Nanobody binding to a DUF2004 protein

The target was a DUF2004 domain-containing protein from Microbacterium.

Target sequence: MGIEHDFFGVIESDASGSLYWSETVDAGDQTVDVSLSAPADTAVSDEALEVAQAMIATLEGLDMRAREALVAELGTPASDVTAFLLDIDEQFGPELASFITRESGDRDIDVLRSLELLRVVFHPHQVGEGDAFVSLEFALAPDESELALLVHLSIRGETVSTEYLD

Starting nanobody, numbered sequentially rather than by an antibody scheme: QVQLQESGGGLVQPGGSLRLSCSASGSTRNILISGWYRQALGKQRELVANIFRYGDISYIDSVKGRFTISRDNAKNMVYLQMNSLKPEDTAVYFCNARLWPSGPGSDDNLYWGQGTQVTVSS

Modelled complex:
């Protein structure tokens, strides 16, 4: 059972009425797990699904926007991004240099730009300003580390928040 | 590959409460959906509640207002608080996880605990 959509196919629903859909998507030379979910008794409009479709179609652009949000957090002491960077430095030690691209002269920027995009989750029921419409999960060397950063963007692509997943 | 283990089941009188716990280990980073299912004797397993990776929650109608699913990510624990229990809630309760990369109907990435018995009788 579910919602039929030209792009998503069938967005399935379970016995609670929750909606979900998932697929693996190529974004440049990255392979990204993409899902869409909404809890029961929430409204999911055609407009929200069309925005999600557009973001998936231009996933490289969304990725770039999210990475810029992470870099912007470097100016914020005690942010989740700075906590992530401290733990990455401690975890990798001298080997960190082998997992990053040294391009900017700033190791923190180089780490953030070297993150891999693992997952993108759409929340099509969350369409307000300040609501997370989409969440992007980033990790450095995910075979070596389970530490991750999460970027939440609104339906308009504006940064809602960032979160360190330890 | 995740391993799930439930605890907290037992015998309780109608109107009573129990809290079920589910401990997850292994590739817990890859969990997209955690949930509770139940199976009464002679019946098929049915969904009770889901919690999605980023916090969205759903319940089946028969438990809304009585049951609360929650999660502690630091401990890799999922809980089901069951209040106002009724005899028809008697079942084996299973913790469940669905991992990426999986379509919603795929069983390839579904993992189950062994179950914990909840019995509601006077």
């Amino acid at each position: 059972m579910g919602i039929e959509h030209d792009f998503f196919g069938v967005i399935e629903s379970d016995a609670s009425g929750s909606l979900y859909w998932s697929e693996t998507v190529d974004a440049g030379d990255q392979t990204v797990d993409v899902s869409l979910s909404a809890p029961a008794d929430t409204a999911v409009s055609d407009e929200a699904l069309e925005v999600a479709q557009a973001m998936i179609a231009t996933l490289e652009g969304l990725d770039m926007r999210a990475r810029e949000a992470l870099v912007a957090e470097l100016g914020t002491p005690a942010s989740d991004v700075t906590a992530f960077l401290l733990d990455i430095d401690e975890q990798f030690g001298p080997e960190l240099a082998s997992f990053i691209t040294r391009e900017s002269g700033d190791r923190d920027i180089d780490v953030l730009r070297s993150l891999e995009l693992l997952r993108v989750v759409f929340h099509p029921h969350q369409v307000g300003e300040g609501d997370a419409f989409v969440s992007l999960e980033f990790a450095l060397a995910p075979d070596e580390s389970e530490l991750a950063l999460l970027v939440h963007l609104s339906i308009r692509g504006e940064t809602v928040s960032t979160e360190y997943l330890d | 590959q995740v391993q799930l283990q439930e605890s907290g089941g037992g015998l309780v009188q109608p109107g009573g409460s129990l809290r079920l716990s589910c401990s997850a280990s292994g590739s817990t980073r890859n969990i997209l959906i955690s949930g509770w299912y139940r199976q009464a004797l002679g019946k098929q397993r049915e969904l009770v509640a889901n919690i999605f990776r980023y916090g969205d929650i759903s319940y089946i109608d028969s438990v809304k207002g009585r049951f609360t699913i929650s999660r502690d990510n630091a401990k890799n624990m999922v809980y089901l608080q069951m209040n106002s229990l009724k005899p028809e809630d008697t079942a084996v309760y299973f913790c469940n996880a669905r991992l990426w990369p999986s379509g919603p109907g795929s069983d390839d990435n579904l993992y189950w605990g062994q179950g914990t018995q909840v019995t509601v009788s006077s």

All structures and binding effects here were computed, not measured, and may be mistaken.

1. The substitution S58Q, in the binder's CDR2, was predicted to be severely damaging. Serine had hydrogen-bonded to target S18 and the backbone of target A40. The longer glutamine may not have fitted beside that loop, but the variant could not be placed reliably on the target. The starting sequence remained the working design.

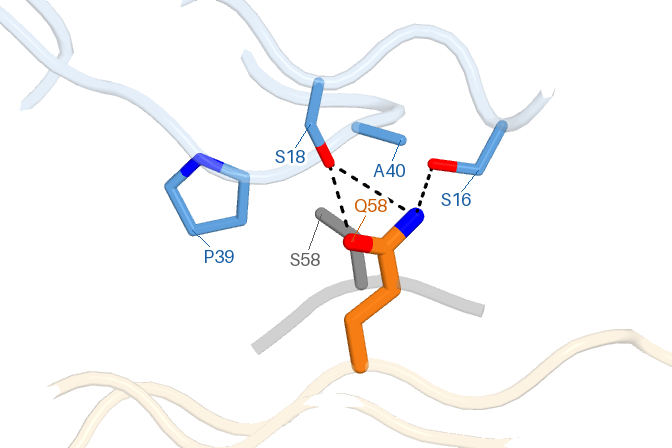
S58Q is shown with the old side chain in gray, the new one in orange, and target S16, S18, P39 and A40 in blue. Dashes in these pictures mark polar contacts in a single prediction; the description keeps to bonds found in a majority of the models.

2. W100F, in CDR3, was predicted to be tolerated, with no clear gain. Like tryptophan, phenylalanine lay against target D33, R119 and V121, suggesting that a smaller ring could cover this patch. Elsewhere, binder L47 lost contact with target A15. The substitution was not adopted.

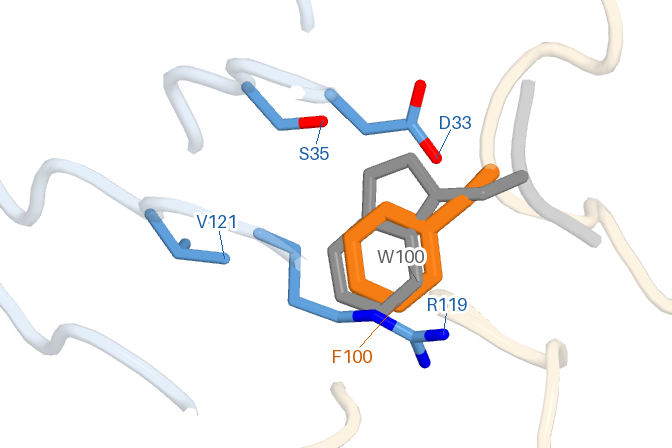
W100F is shown with target D33, S35, R119 and V121.

3. I33M, in CDR1, left predicted binding about the same. Isoleucine had rested on target Y20, whereas the more flexible methionine found no lasting partner, so that packing apparently contributed little. The working design kept I33.

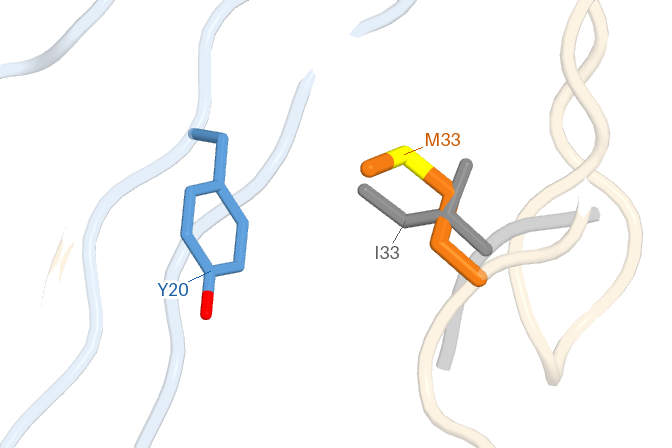
I33M is shown beside target Y20.

4. L32D, also in CDR1, was predicted to boost binding. Leucine had only grazed target S35. Aspartate hydrogen-bonded to target Y20 and S35 and packed against Y20, while binder P101 gained contact with target E23 and D33. A carboxylate can accept hydrogen bonds from hydroxyl groups, which probably suited this site better than a hydrocarbon did. D32 entered the working design.

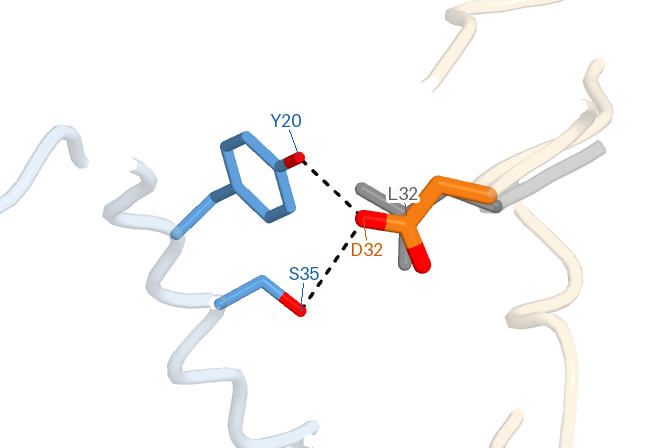
L32D is shown with target Y20 and S35.

5. W100F, now made alongside D32, was predicted to be advantageous. Phenylalanine kept tryptophan's contacts with target D33, S35, R119 and V121, giving up V34. Binder F52 gained packing against target P39, and binder R53 against target R119. Perhaps the smaller ring let the rest of the interface settle. F100 was carried forward, and the contrast with step 2 showed that a substitution's effect can depend on the surrounding sequence.

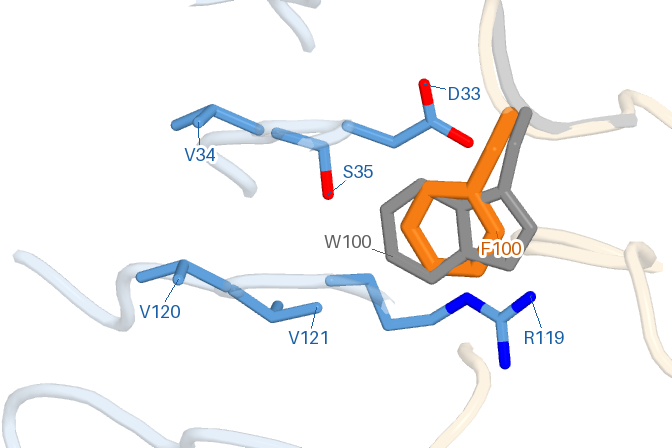
W100F is shown with target D33, V34, S35, R119, V120 and V121.

6. R98F, in CDR3, was far inferior by the score. Arginine had formed a salt bridge with target E12 and leaned on target Y20. The variant took up a different pose, with phenylalanine against target A54 and M55. Losing the charge pair plausibly removed an anchor for the original orientation. R98 was retained.

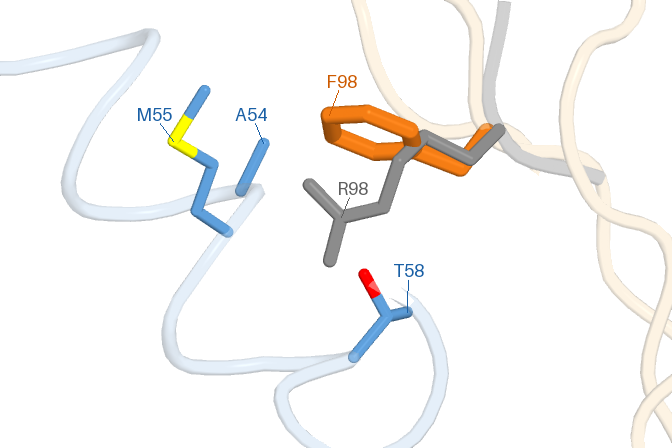
R98F is shown with target A54, M55 and T58, with the old binder overlaid on the new pose.

7. S58G was predicted to diminish binding. In the working design, serine packed against target A40 and hydrogen-bonded to its backbone, whereas glycine merely brushed target P39. Small size alone thus seemed insufficient, and the hydroxyl probably mattered. Serine stayed.

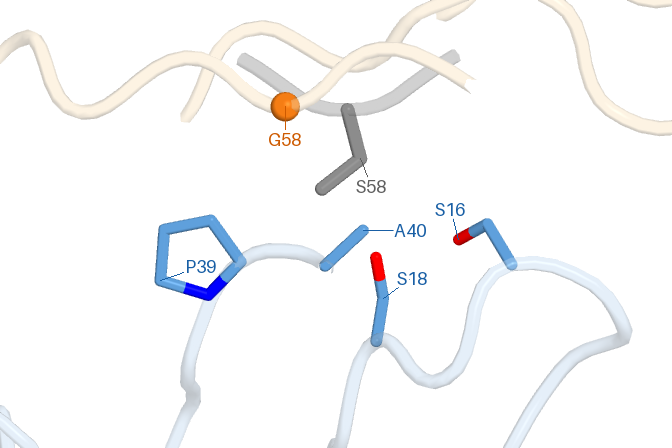
S58G is shown with target S16, S18, P39 and A40.

8. D32M in CDR1 and G103S in CDR3 were together inferior by the score. Methionine lay against target R119, abandoning aspartate's hydrogen bonds to target Y20 and S35. Glycine had lightly touched target E23 and T24, and serine made no consistent contact. The missing hydrogen bonds were a likely cause, though other contacts shifted too and the two effects could not be separated. Neither substitution was kept.

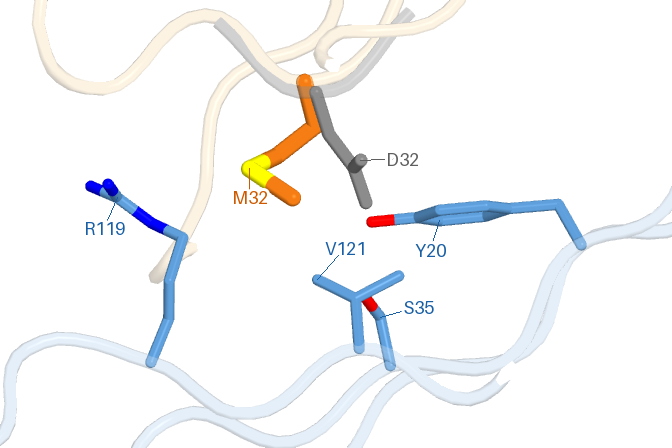
D32M is shown with target Y20, S35, R119 and V121.

9. D32I, paired with Y59K in CDR2, was predicted to diminish binding sharply. Isoleucine could not reproduce aspartate's hydrogen bonds to target Y20 and S35, while lysine put a charge where tyrosine had only skimmed target S16. No dependable model of the complex emerged, and either change could have been responsible. Both were dropped.

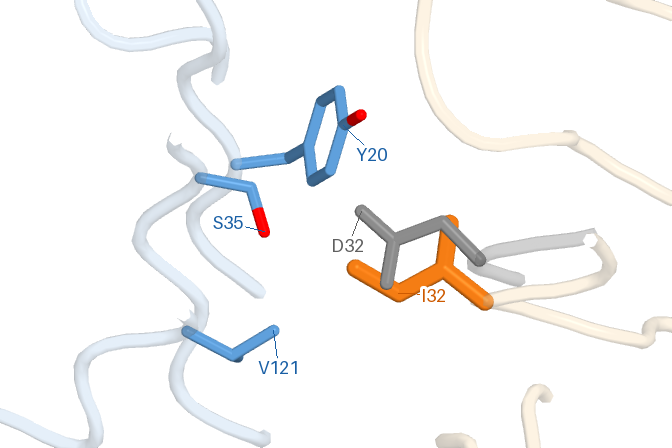
D32I is shown with target Y20, S35 and V121.

10. S58V was predicted to be highly damaging. Valine met target P39 in place of serine's hydrogen bond to target A40. Binder L47 and N50 lost their contacts with target D14, and binder D61 came close to the similarly charged target D41. The branched, nonpolar side chain seemed to disturb this whole region, and S58 was again retained.

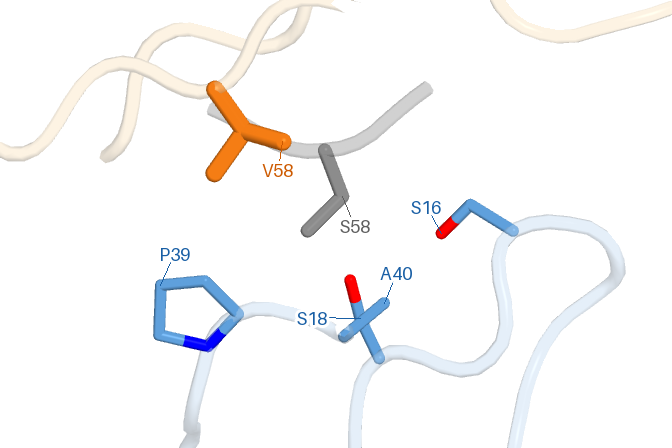
S58V is shown with target S16, S18, P39 and A40.

11. Y54P, in CDR2, was far inferior by the score. Tyrosine had covered target V121, H123, S135 and L150 and hydrogen-bonded to target E137. Proline reached only H123, and binder D56 lost its hydrogen bond to target H125. Proline probably left the patch uncovered and may also have constrained the loop. It was not adopted.

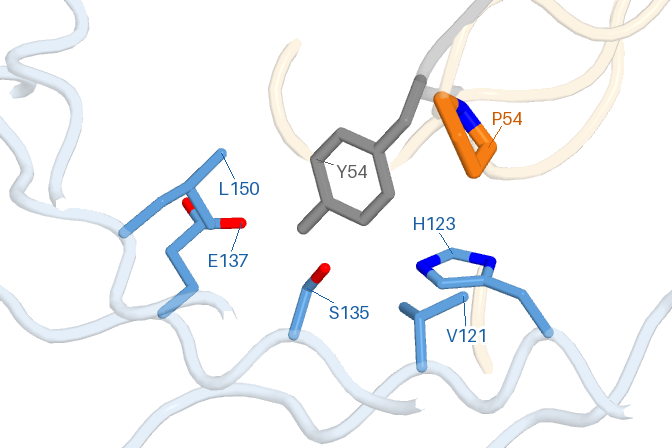
Y54P is shown with target V121, H123, S135, E137 and L150.

12. P104F, in CDR3, was predicted to be tolerated, without evident benefit. Proline had made only glancing contact with target E23 and T24, while phenylalanine spread over target E12, S13, D14, L19 and Y20. However, binder D32 lost its hydrogen bond to target S35, and binder F52 left target P39. Gains and losses may have cancelled, and the working design was unchanged.

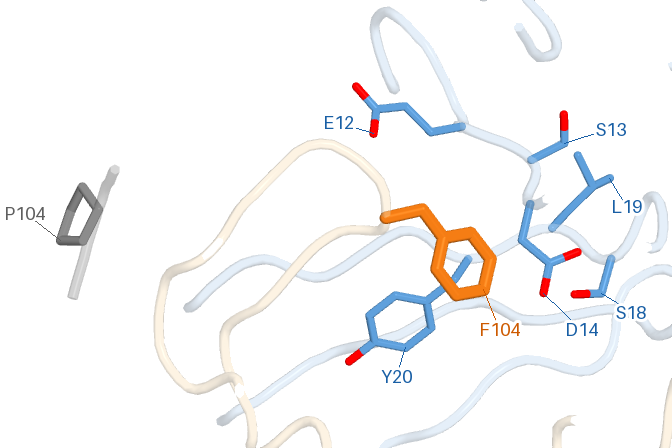
P104F is shown with target E12, S13, D14, S18, L19 and Y20, with the old binder overlaid on the new pose.

13. Y54F and P104R together were predicted to boost binding. F54 gave up the hydrogen bond to target E137 but kept tyrosine's packing and added target H152, suggesting that the hydroxyl was dispensable. R104 scarcely reached target T24, although nearby binder S102 gained a backbone hydrogen bond to target D33. Neither substitution could be credited alone, and both entered the working design.

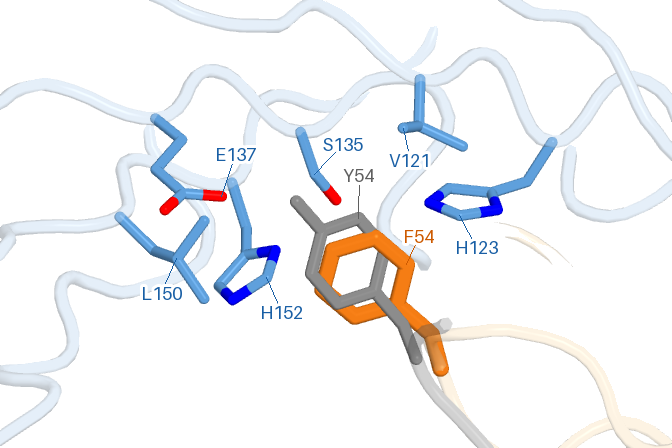
Y54F is shown with target V121, H123, S135, E137, L150 and H152.

14. Combining N30K in CDR1 with R98F was predicted to be severely damaging. Asparagine had hydrogen-bonded to target R119, which might repel a lysine, and phenylalanine could not replace arginine's salt bridge to target E12. The variant had no reliable pose. Since R98F alone had fared badly in step 6, little could be concluded about N30K. Both were discarded.

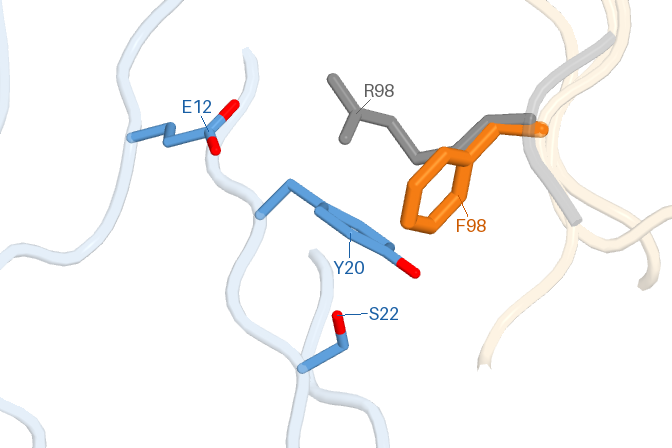
R98F is shown with target E12, Y20 and S22, with the variant overlaid on the earlier design's pose.

15. F54V was predicted to diminish binding greatly. Phenylalanine had spanned target V121, H123, S135, L150 and H152, but valine, like proline before it, reached only H123. Hydrophobicity without the breadth of an aromatic ring appeared inadequate, so F54 stayed.

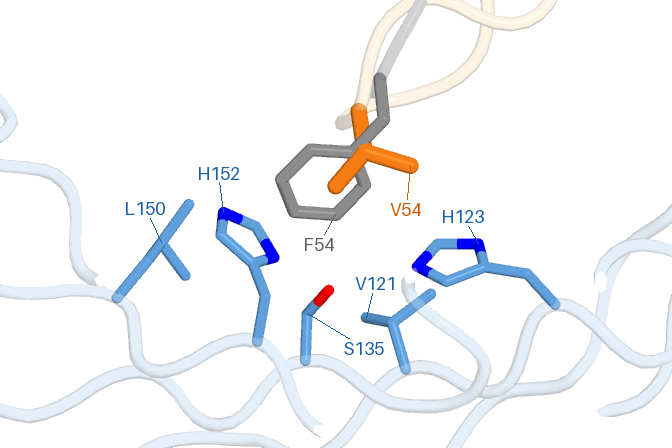
F54V is shown with target V121, H123, S135, L150 and H152.

16. F52I in CDR2, together with R104G, was far inferior by the score. Phenylalanine had contacted target S18, S37 and P39, whereas isoleucine held only S37, and binder F54 lost target H152. Glycine gave up arginine's faint contact with target T24. Loss of the ring was a plausible cause, though a more flexible CDR3 could have contributed. Neither substitution was kept.

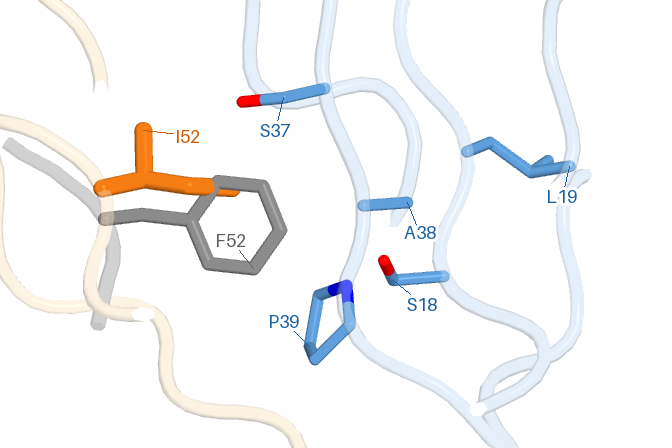
F52I is shown with target S18, L19, S37, A38 and P39.

The best design overall came from step 13 and carried L32D, Y54F, W100F and P104R. It was far superior to the start by the score, and its interface was modelled with confidence.

Final sequence: QVQLQESGGGLVQPGGSLRLSCSASGSTRNIDISGWYRQALGKQRELVANIFRFGDISYIDSVKGRFTISRDNAKNMVYLQMNSLKPEDTAVYFCNARLFPSGRGSDDNLYWGQGTQVTVSS

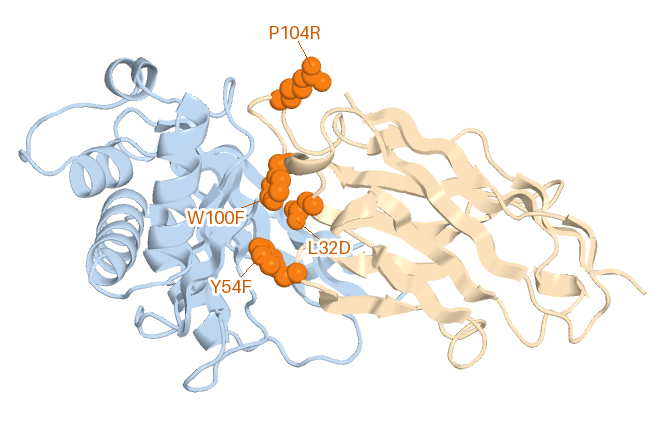
The final complex is shown with the target in pale blue, the binder in pale orange, and the substituted side chains as orange spheres.

Against this target, the predictions favored aromatic rings lying across the strands, surrounded by well-matched polar groups. On the binder, that meant a broad ring at 54 for the patch around target V121 and H123, and phenylalanine at 100 once D32 was present. The preferred polar residues were aspartate at 32 for target Y20 and S35, serine at 58 for the backbone of target A40, and arginine at 98 for target E12. Support for binder F52, N30 and R104 was less certain, because it came from paired substitutions.

The predictions disfavored small nonaromatic residues at 54, replacing serine 58 with a longer, branched or absent side chain, and trading the charge at 98 for a ring. Hydrophobic residues at 32 also appeared poorly suited. Extra contact, as with phenylalanine at 104, brought no predicted gain when established interactions were lost along with it.